# Exploring swaps in a minibinder for IF-3

The target is bacterial translation initiation factor IF-3.

Target sequence: MCKIMDYGKYKFEQKKKEKEAKKKQRAKMQNVKEIKFRVKIEDHDYRTKVKHIREFIEDGDKVKVWIWFRGRENVHPEIGERLAHRIIEDLSDIAKVEKPPKKEGRNMIFTLVPKQ

Starting minibinder: SAIEEFMRVIEEIARTPKSDVRRRAELTDRESDFFDLYMEQNATEVFRRAYELMKEYNFPEEWLKGYRAIFQ

Predicted complex (target, then binder):
């Protein structure tokens, strides 16, 4: 037995690191990002926005997805449902649905969270 | 200005009887053009102003929900 270690200092620093990690994890779990899609979004813009959602989910964020309708389109909610399901399927490897798609007025809203 | 025209469209919707289906459809299309424009610009203050005007004219809750979510 030849080493004397400052166990109190070590334990204090470990507790501090754990406290900061827990605080960072809590703050990250509470971050909500918003991404907005026009219901008749073009494919290039679709891919760009899905890439951004993927990045947010990989960072541990919740993503509130917002699909908006023009007045004429509002009589065809199935268009938004198809878009919402396409997004969910494209991100199903890393995300799960927290709140399912629901139309509220001229908007369809759902929430994705990291699978883990 | 475009913002003032947007507010006038909202006021005109409020003044147009629901039975005037053609006119309301025309106004809703104009409102949609402004909605698209300002959604693409992330102009949340325009939507707050529109929301307050809609409340003044007692628009249906469906309209209010759609606008409120943008700036809150």
């Amino acid at each position: 037995m030849c080493k004397i270690m400052d166990y109190g200092k070590y334990k204090f620093e470990q507790k501090k690191k754990e406290k900061e990690a827990k605080k960072k994890q809590r703050a990250k779990m509470q971050n909500v990002k918003e991404i907005k899609f026009r219901v008749k979004i073009e494919d290039h813009d679709y891919r760009t926005k899905v890439k951004h959602i993927r990045e947010f989910i990989e960072d541990g964020d919740k993503v509130k997805v917002w699909i908006w309708f023009r007045g004429r389109e509002n009589v065809h909610p199935e268009i938004g449902e198809r878009l919402a399901h396409r997004i969910i399927e494209d991100l199903s490897d890393i995300a799960k649905v927290e709140k399912p798609p629901k139309k509220e007025g001229r908007n369809m809203i759902f929430t994705l969270v990291p699978k883990q | 200005s475009a913002i003032e025209e947007f507010m006038r469209v909202i006021e005109e919707i409020a003044r147009t009887p629901k039975s005037d289906v053609r006119r309301r459809a025309e106004l809703t299309d104009r409102e949609s053009d402004f909605f698209d424009l300002y959604m693409e610009q992330n102009a949340t203050e325009v939507f707050r102003r529109a929301y307050e005007l809609m409340k003044e004219y007692n628009f249906p809750e469906e309209w209010l929900k759609g606008y409120r979510a943008i700036f809150q």

All structures and outcomes here are computed predictions, not experimental measurements.

## Lysine in place of Phe35, tryptophan in place of Ala69

What happens with lysine in the binder's second helix and tryptophan in a loop near its end? Predicted binding is reduced. Originally, Phe35 rests against the target's Trp68 and Arg106, and Ala69 against its Trp66. The candidate has no reliable pose, and neither swap can be singled out.

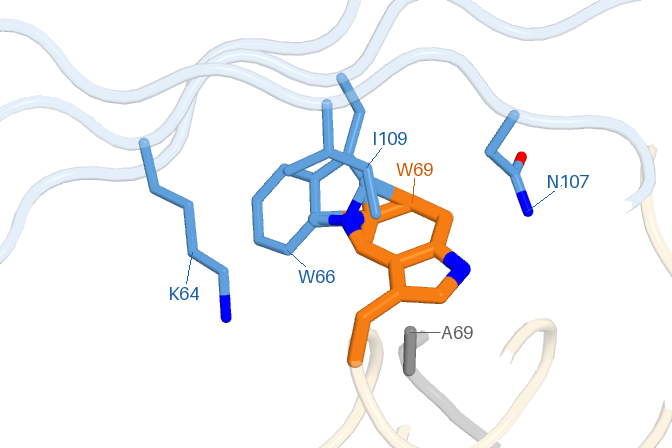
Tryptophan in place of Ala69 near the target's Trp66, Asn107 and Ile109, with the old side chain gray, the new one orange and target residues blue. The close-ups each come from a single predicted structure, whose polar contacts are dashed; some don't hold up in repeat predictions, and the text doesn't count them.

## Tyrosine in place of Phe35, methionine in place of Ala69

How do tyrosine and methionine fare at the same positions? Predicted binding is improved. Tyr35 keeps the ring's packing, and its hydroxyl allows a hydrogen bond to the target's Asn107. The longer Met69 still meets the target's Trp66 but also reaches Glu104, Asn107 and Ile109. Either swap could help, and both enter the parent sequence, the design on which further candidates are built.

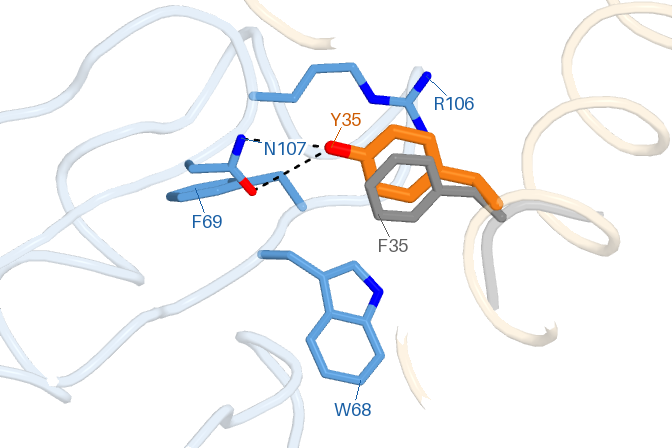
Tyrosine in place of Phe35, with the target's Trp68, Arg106 and Asn107.

## Glutamate in place of Asp29

Does lengthening an acidic side chain in the second helix matter? The swap is predicted to weaken binding sharply. Glu29 retains aspartate's salt bridge to the target's Arg72 but loses a backbone hydrogen bond to Arg70. The binder's Asp33 also loses its salt bridge to Arg70, while its Asp36 and Gly66 lose hydrogen bonds to the target's Trp68 and Asn107. The extra length seems to unsettle the surrounding network in this parent, which stays unchanged.

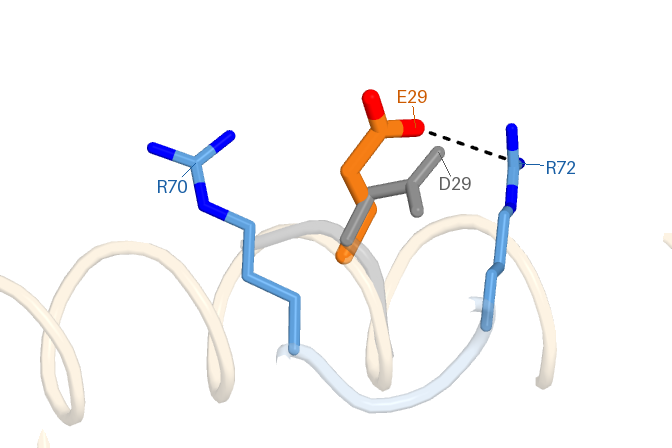
Glutamate in place of Asp29, beside the target's Arg70 and Arg72.

## Valine in place of Thr28, methionine in place of Ser32, phenylalanine in place of Met69

What comes of making two helix positions nonpolar and a loop position aromatic? Predicted binding is greatly reduced, with no dependable pose. In the parent, Thr28 only grazes the target's Gly71, whereas Ser32 hydrogen-bonds to that glycine's backbone and sits against Arg70. Methionine lacks serine's hydroxyl and needs more room, a possible cause, though the other swaps may contribute.

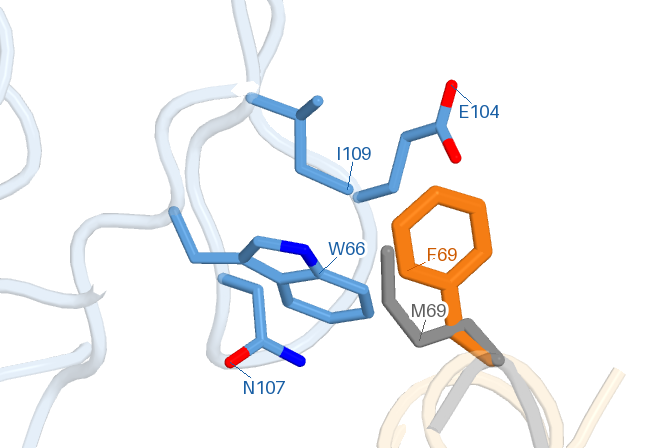
Phenylalanine in place of Met69, overlaid on the parent's pose near the target's Trp66, Glu104, Asn107 and Ile109.

## Phenylalanine in place of Ile70

How does an aromatic ring do one step further along the loop? Predicted binding is improved. Ile70 makes only glancing contact with the target's Trp66 and Asn107, while Phe70 settles against Trp66. Packing between the rings plausibly outweighs the loss of the backbone hydrogen bond from the binder's Gly66 to Asn107. Phe70 joins the parent sequence.

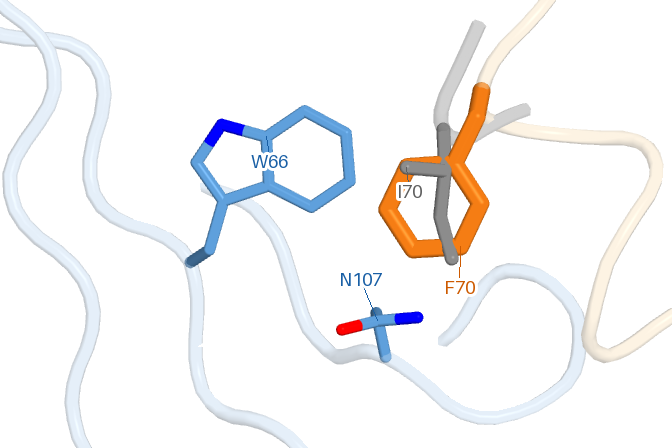
Phenylalanine in place of Ile70, with the target's Trp66 and Asn107.

## Phenylalanine in place of Tyr35

What if position 35 keeps its ring but sheds its hydroxyl? Predicted binding is strongly reduced. Phenylalanine still lies against the target's Trp68 and Arg106, but the hydrogen bond to Asn107 disappears, as does the packing of the binder's Met69 on that residue. New contacts from the binder's Asp36 and Glu62 apparently do not compensate. This single swap suggests that the hydroxyl matters, and Tyr35 stays.

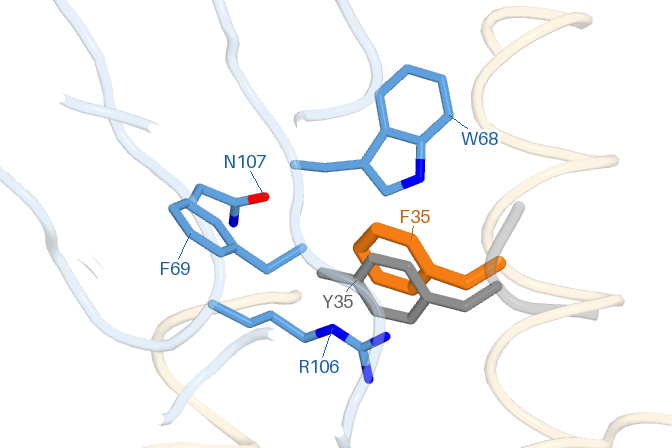
Phenylalanine in place of Tyr35, with the target's Trp68, Arg106 and Asn107.

## Alanine in place of Met69

What does shortening this loop side chain do? It is predicted to weaken binding. Alanine touches only the target's Trp66, giving up methionine's contacts with Glu104, Asn107 and Ile109. Although the binder's Gly66 regains its backbone hydrogen bond to Asn107, a methyl group probably covers too little of this surface. Met69 is retained.

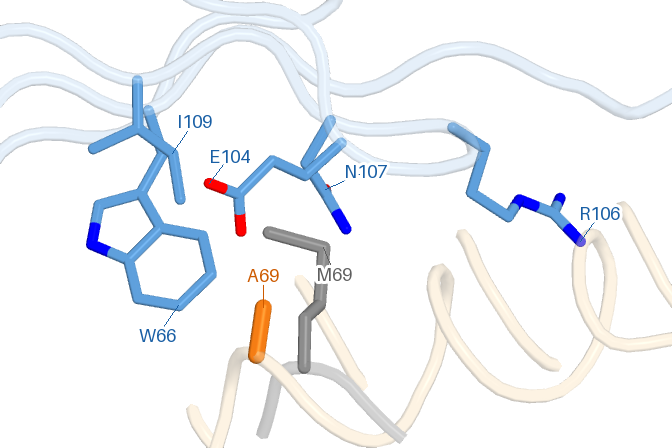
Alanine in place of Met69, near the target's Trp66, Glu104, Asn107 and Ile109.

## Glutamate in place of Tyr35

How does a negative charge serve at position 35? Predicted binding is reduced by a wide margin. Glu35 forms salt bridges with the target's Arg38 and Arg106 and a hydrogen bond to Trp68, but tyrosine's packing and its bond to Asn107 are gone. The binder's Ser32 and Asp36 also lose their hydrogen bonds to the target's Gly71 and Trp68, respectively. Even several new charge pairs seem a poor exchange for tyrosine's fit, so the parent keeps it.

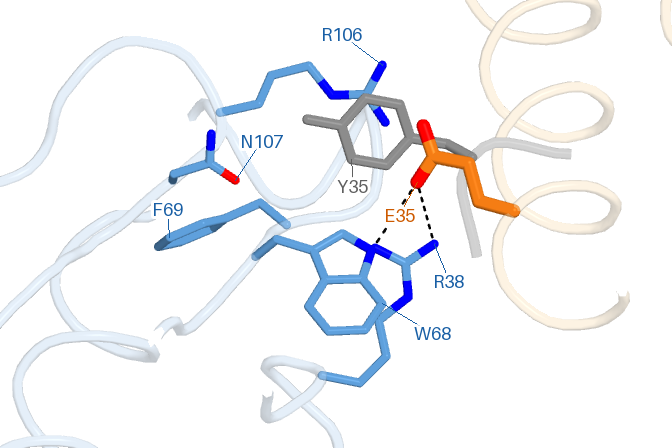
Glutamate in place of Tyr35, among the target's Arg38, Trp68, Arg106 and Asn107.

## Glutamine in place of Asp33, lysine in place of Met69

What follows from neutralizing a helix acid while adding a positive charge to the loop? Together the swaps are predicted to weaken binding greatly, and the model finds no convincing pose. Glutamine cannot reproduce Asp33's salt bridge to the target's Arg70. Lysine brings a charge where methionine lay against the target's hydrophobic Trp66 and Ile109. Either could be costly, and neither is kept.

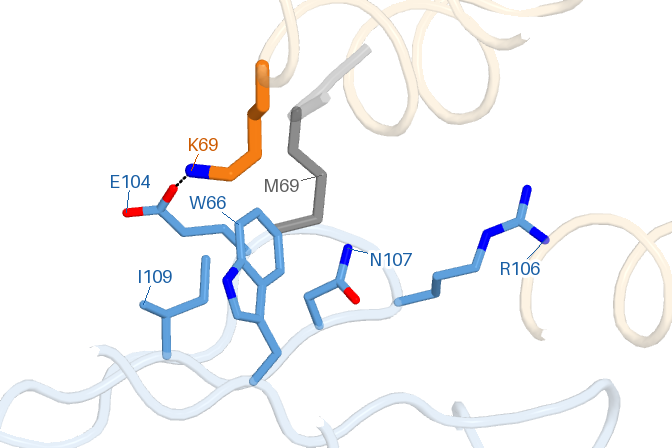
Lysine in place of Met69, near the target's Trp66, Glu104 and Ile109.

## Tryptophan in place of Asn42

How does a large ring fare in the loop after the second helix? Predicted binding is reduced. Asn42 hydrogen-bonds to the target's Lys36, whereas Trp42 spreads across Glu34, Lys36 and Trp66 without that bond. The small polar residue may suit these partly charged surroundings better despite touching less of them, and it remains in the parent.

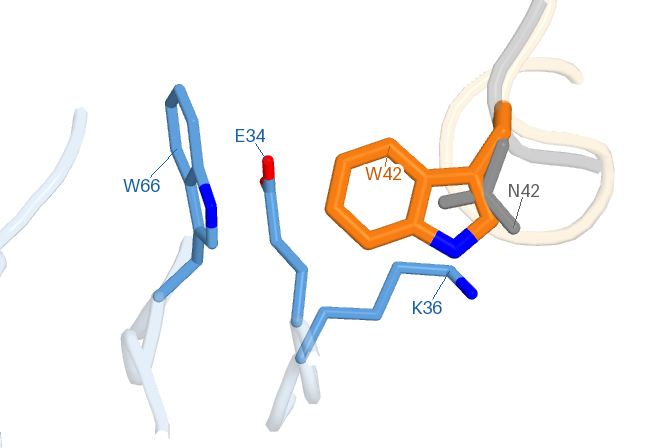
Tryptophan in place of Asn42, with the target's Glu34, Lys36 and Trp66.

## Glutamate in place of Asp29, alongside Phe70

What does this swap do now that the parent carries Phe70? Predicted binding is improved. Glu29 preserves the backbone hydrogen bond to the target's Arg70 and the salt bridge to Arg72, while adding a salt bridge to Arg70 and packing against Arg72. Engaging both arginines probably outweighs a new close approach of like charges, the binder's Glu40 and the target's Asp45.

Glu29 is carried forward. The contacts do not reveal why a difference at position 70 reverses its effect, but a swap's predicted value can evidently depend on the rest of the sequence.

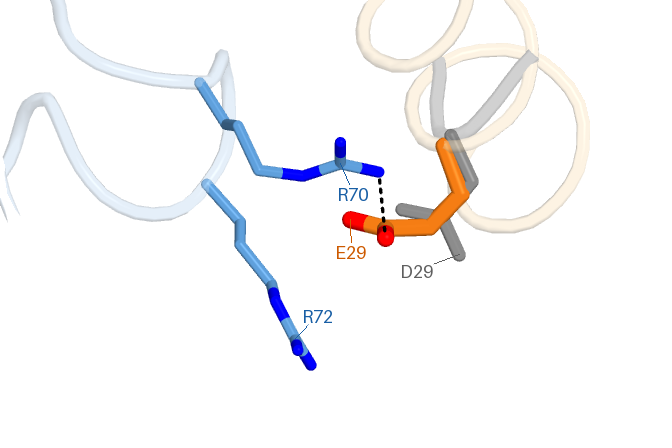
Glutamate in place of Asp29, with the target's Arg70 and Arg72.

## Arginine in place of Glu40

What does reversing a charge late in the second helix do? Predicted binding is essentially unchanged. Both side chains lean on the target's Trp68, but glutamate lies near its negative Asp45 and arginine near its positive Arg38. One repulsion seems to replace another, and the parent keeps Glu40.

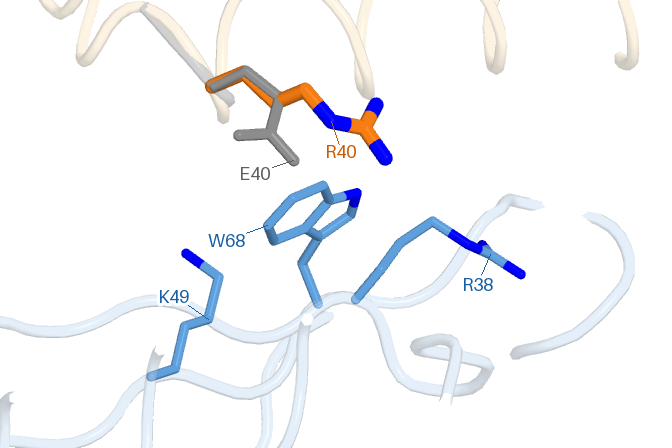
Arginine in place of Glu40, near the target's Arg38, Lys49 and Trp68.

## Aspartate in place of Glu29, glutamate in place of Asp33, isoleucine in place of Asn42

What if two helix acids trade lengths and a loop residue turns nonpolar? Predicted binding is sharply reduced, and no trustworthy pose emerges. The acids keep their charges, but their altered reach may disturb pairing with the target's Arg70 and Arg72. Isoleucine also cannot make asparagine's hydrogen bond to the target's Lys36. The causes cannot be separated, and the parent stands.

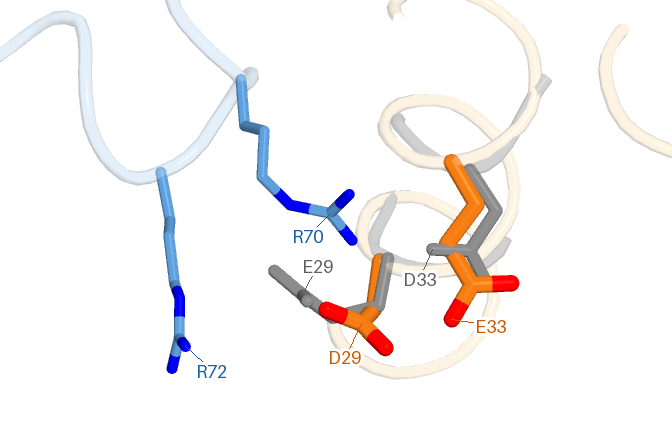
Aspartate in place of Glu29 and glutamate in place of Asp33, overlaid on the parent's pose by the target's Arg70 and Arg72.

## Methionine in place of Glu29, arginine in place of Glu31, tryptophan in place of Glu40

How does the second helix respond to replacing three glutamates? The candidate is predicted to bind far more weakly and has no well-defined pose. Methionine cannot form Glu29's salt bridges to the target's Arg70 and Arg72, and arginine puts a positive charge where Glu31 paired with the target's Arg106. Lost charge pairing is a reasonable explanation, although tryptophan's bulk near the target's Trp68 could also matter. None of these swaps is adopted.

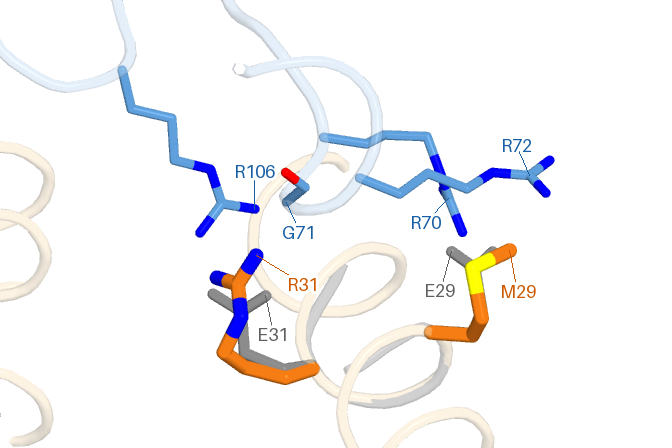
Methionine in place of Glu29 and arginine in place of Glu31, overlaid on the parent's pose near the target's Arg70, Arg72 and Arg106.

## Arginine in place of Glu40, phenylalanine in place of Met69, leucine in place of Phe70

What happens when the charge reversal accompanies a shift of the loop's ring from position 70 to 69? The combination is predicted to strengthen binding. Arg40 again touches the target's Trp68 and sits near Arg38. Phe69 packs only against the target's Glu104, and Leu70 merely brushes Trp66 and Asn107, where Phe70 had packed.

These sparser contacts do not explain the gain. Arg40 alone made little difference, which points toward the loop swaps or the combination as a whole. All three enter the parent sequence.

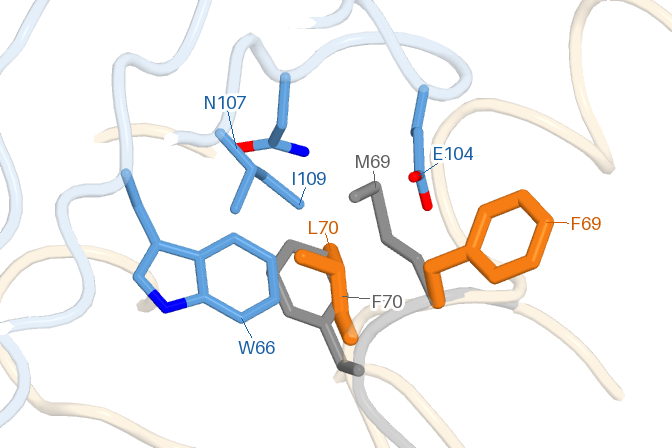
Phenylalanine in place of Met69 and leucine in place of Phe70, with the target's Trp66, Glu104 and Asn107.

## Proline in place of Ser32, arginine in place of Tyr35, methionine in place of Arg40

What do these three swaps along the second helix produce? Predicted binding is greatly reduced, leaving no credible pose. Proline tends to disrupt helices and lacks the hydroxyl of Ser32, which hydrogen-bonds to the target's Gly71 and Arg106. Arginine replaces tyrosine's ring with a positive charge near that same Arg106. Both are plausible liabilities, the part played by Met40 is unknown, and the parent is unchanged.

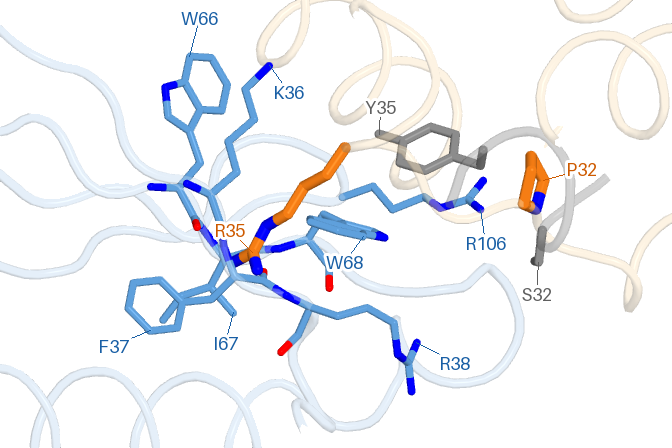
Arginine in place of Tyr35 and proline in place of Ser32, overlaid on the parent's pose near the target's Arg38, Trp68 and Arg106.

## Phenylalanine in place of Tyr35, alongside Glu29, Arg40, Phe69 and Leu70

How does removing the hydroxyl play out in the current parent? Predicted binding is again strongly reduced. The ring still meets the target's Trp68 and Arg106, but the bond to Asn107 vanishes, along with the backbone hydrogen bond from the binder's Glu29 to the target's Arg70. The same result in two parents supports an anchoring role for the hydroxyl, and Tyr35 is kept.

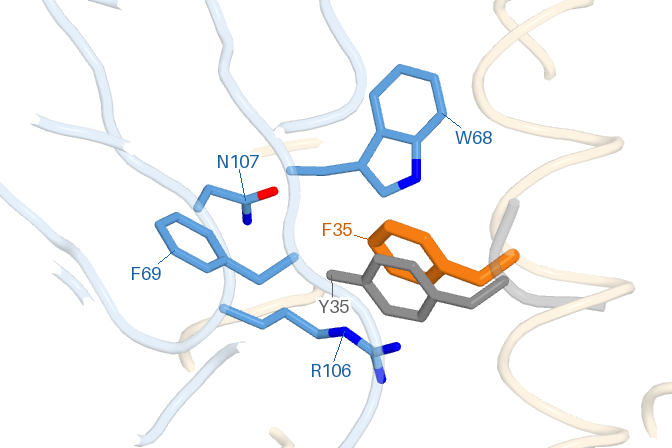
Phenylalanine in place of Tyr35, beside the target's Trp68, Arg106 and Asn107.

## What IF-3 wants from a binder

The best design differs from the start by carrying Glu29, Tyr35, Arg40, Phe69 and Leu70. It has a confidently modelled interface and is predicted to bind far better.

Final sequence: SAIEEFMRVIEEIARTPKSDVRRRAELTERESDFYDLYMRQNATEVFRRAYELMKEYNFPEEWLKGYRFLFQ

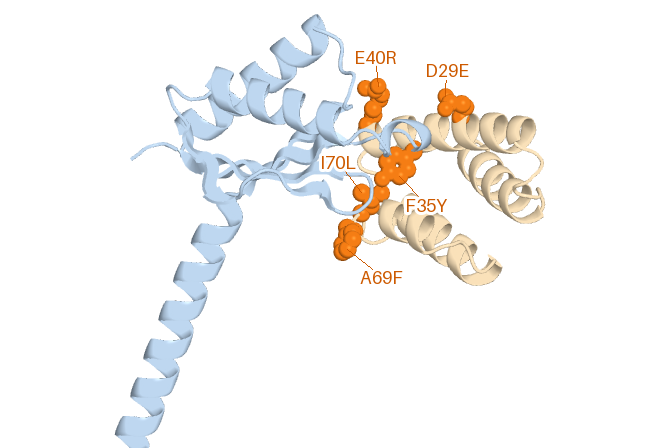
The whole final complex, with the target pale blue, the binder pale orange and side chains that differ from the start as orange spheres.

The predictions favor a second helix that presents acids to the target's arginines: binder position 29 to Arg70 and Arg72, 31 to Arg106, and 33 and 36 to Arg70. Glutamate is preferred at 29, though only in the later sequence context. Among these acids, the small polar Ser32 hydrogen-bonds to the target's Gly71 backbone and Arg106.

The clearest preference is tyrosine at 35, with a ring for the target's Trp68 and Arg106 and a hydroxyl for Asn107. Nearby, the binder's Met39 packs against the target's Lys36 and Trp68, position 40 tolerates either charge, and position 42 favors asparagine over tryptophan. The loop at 69 and 70 does best with sizeable hydrophobic residues, which are worth evaluating as a pair.

The predictions argue against phenylalanine or glutamate at 35, alanine at 69 and tryptophan at 42. More tentatively, since these swaps appear only in combinations, they also discourage removing the helix's arginine-facing acids or putting methionine or proline in place of Ser32.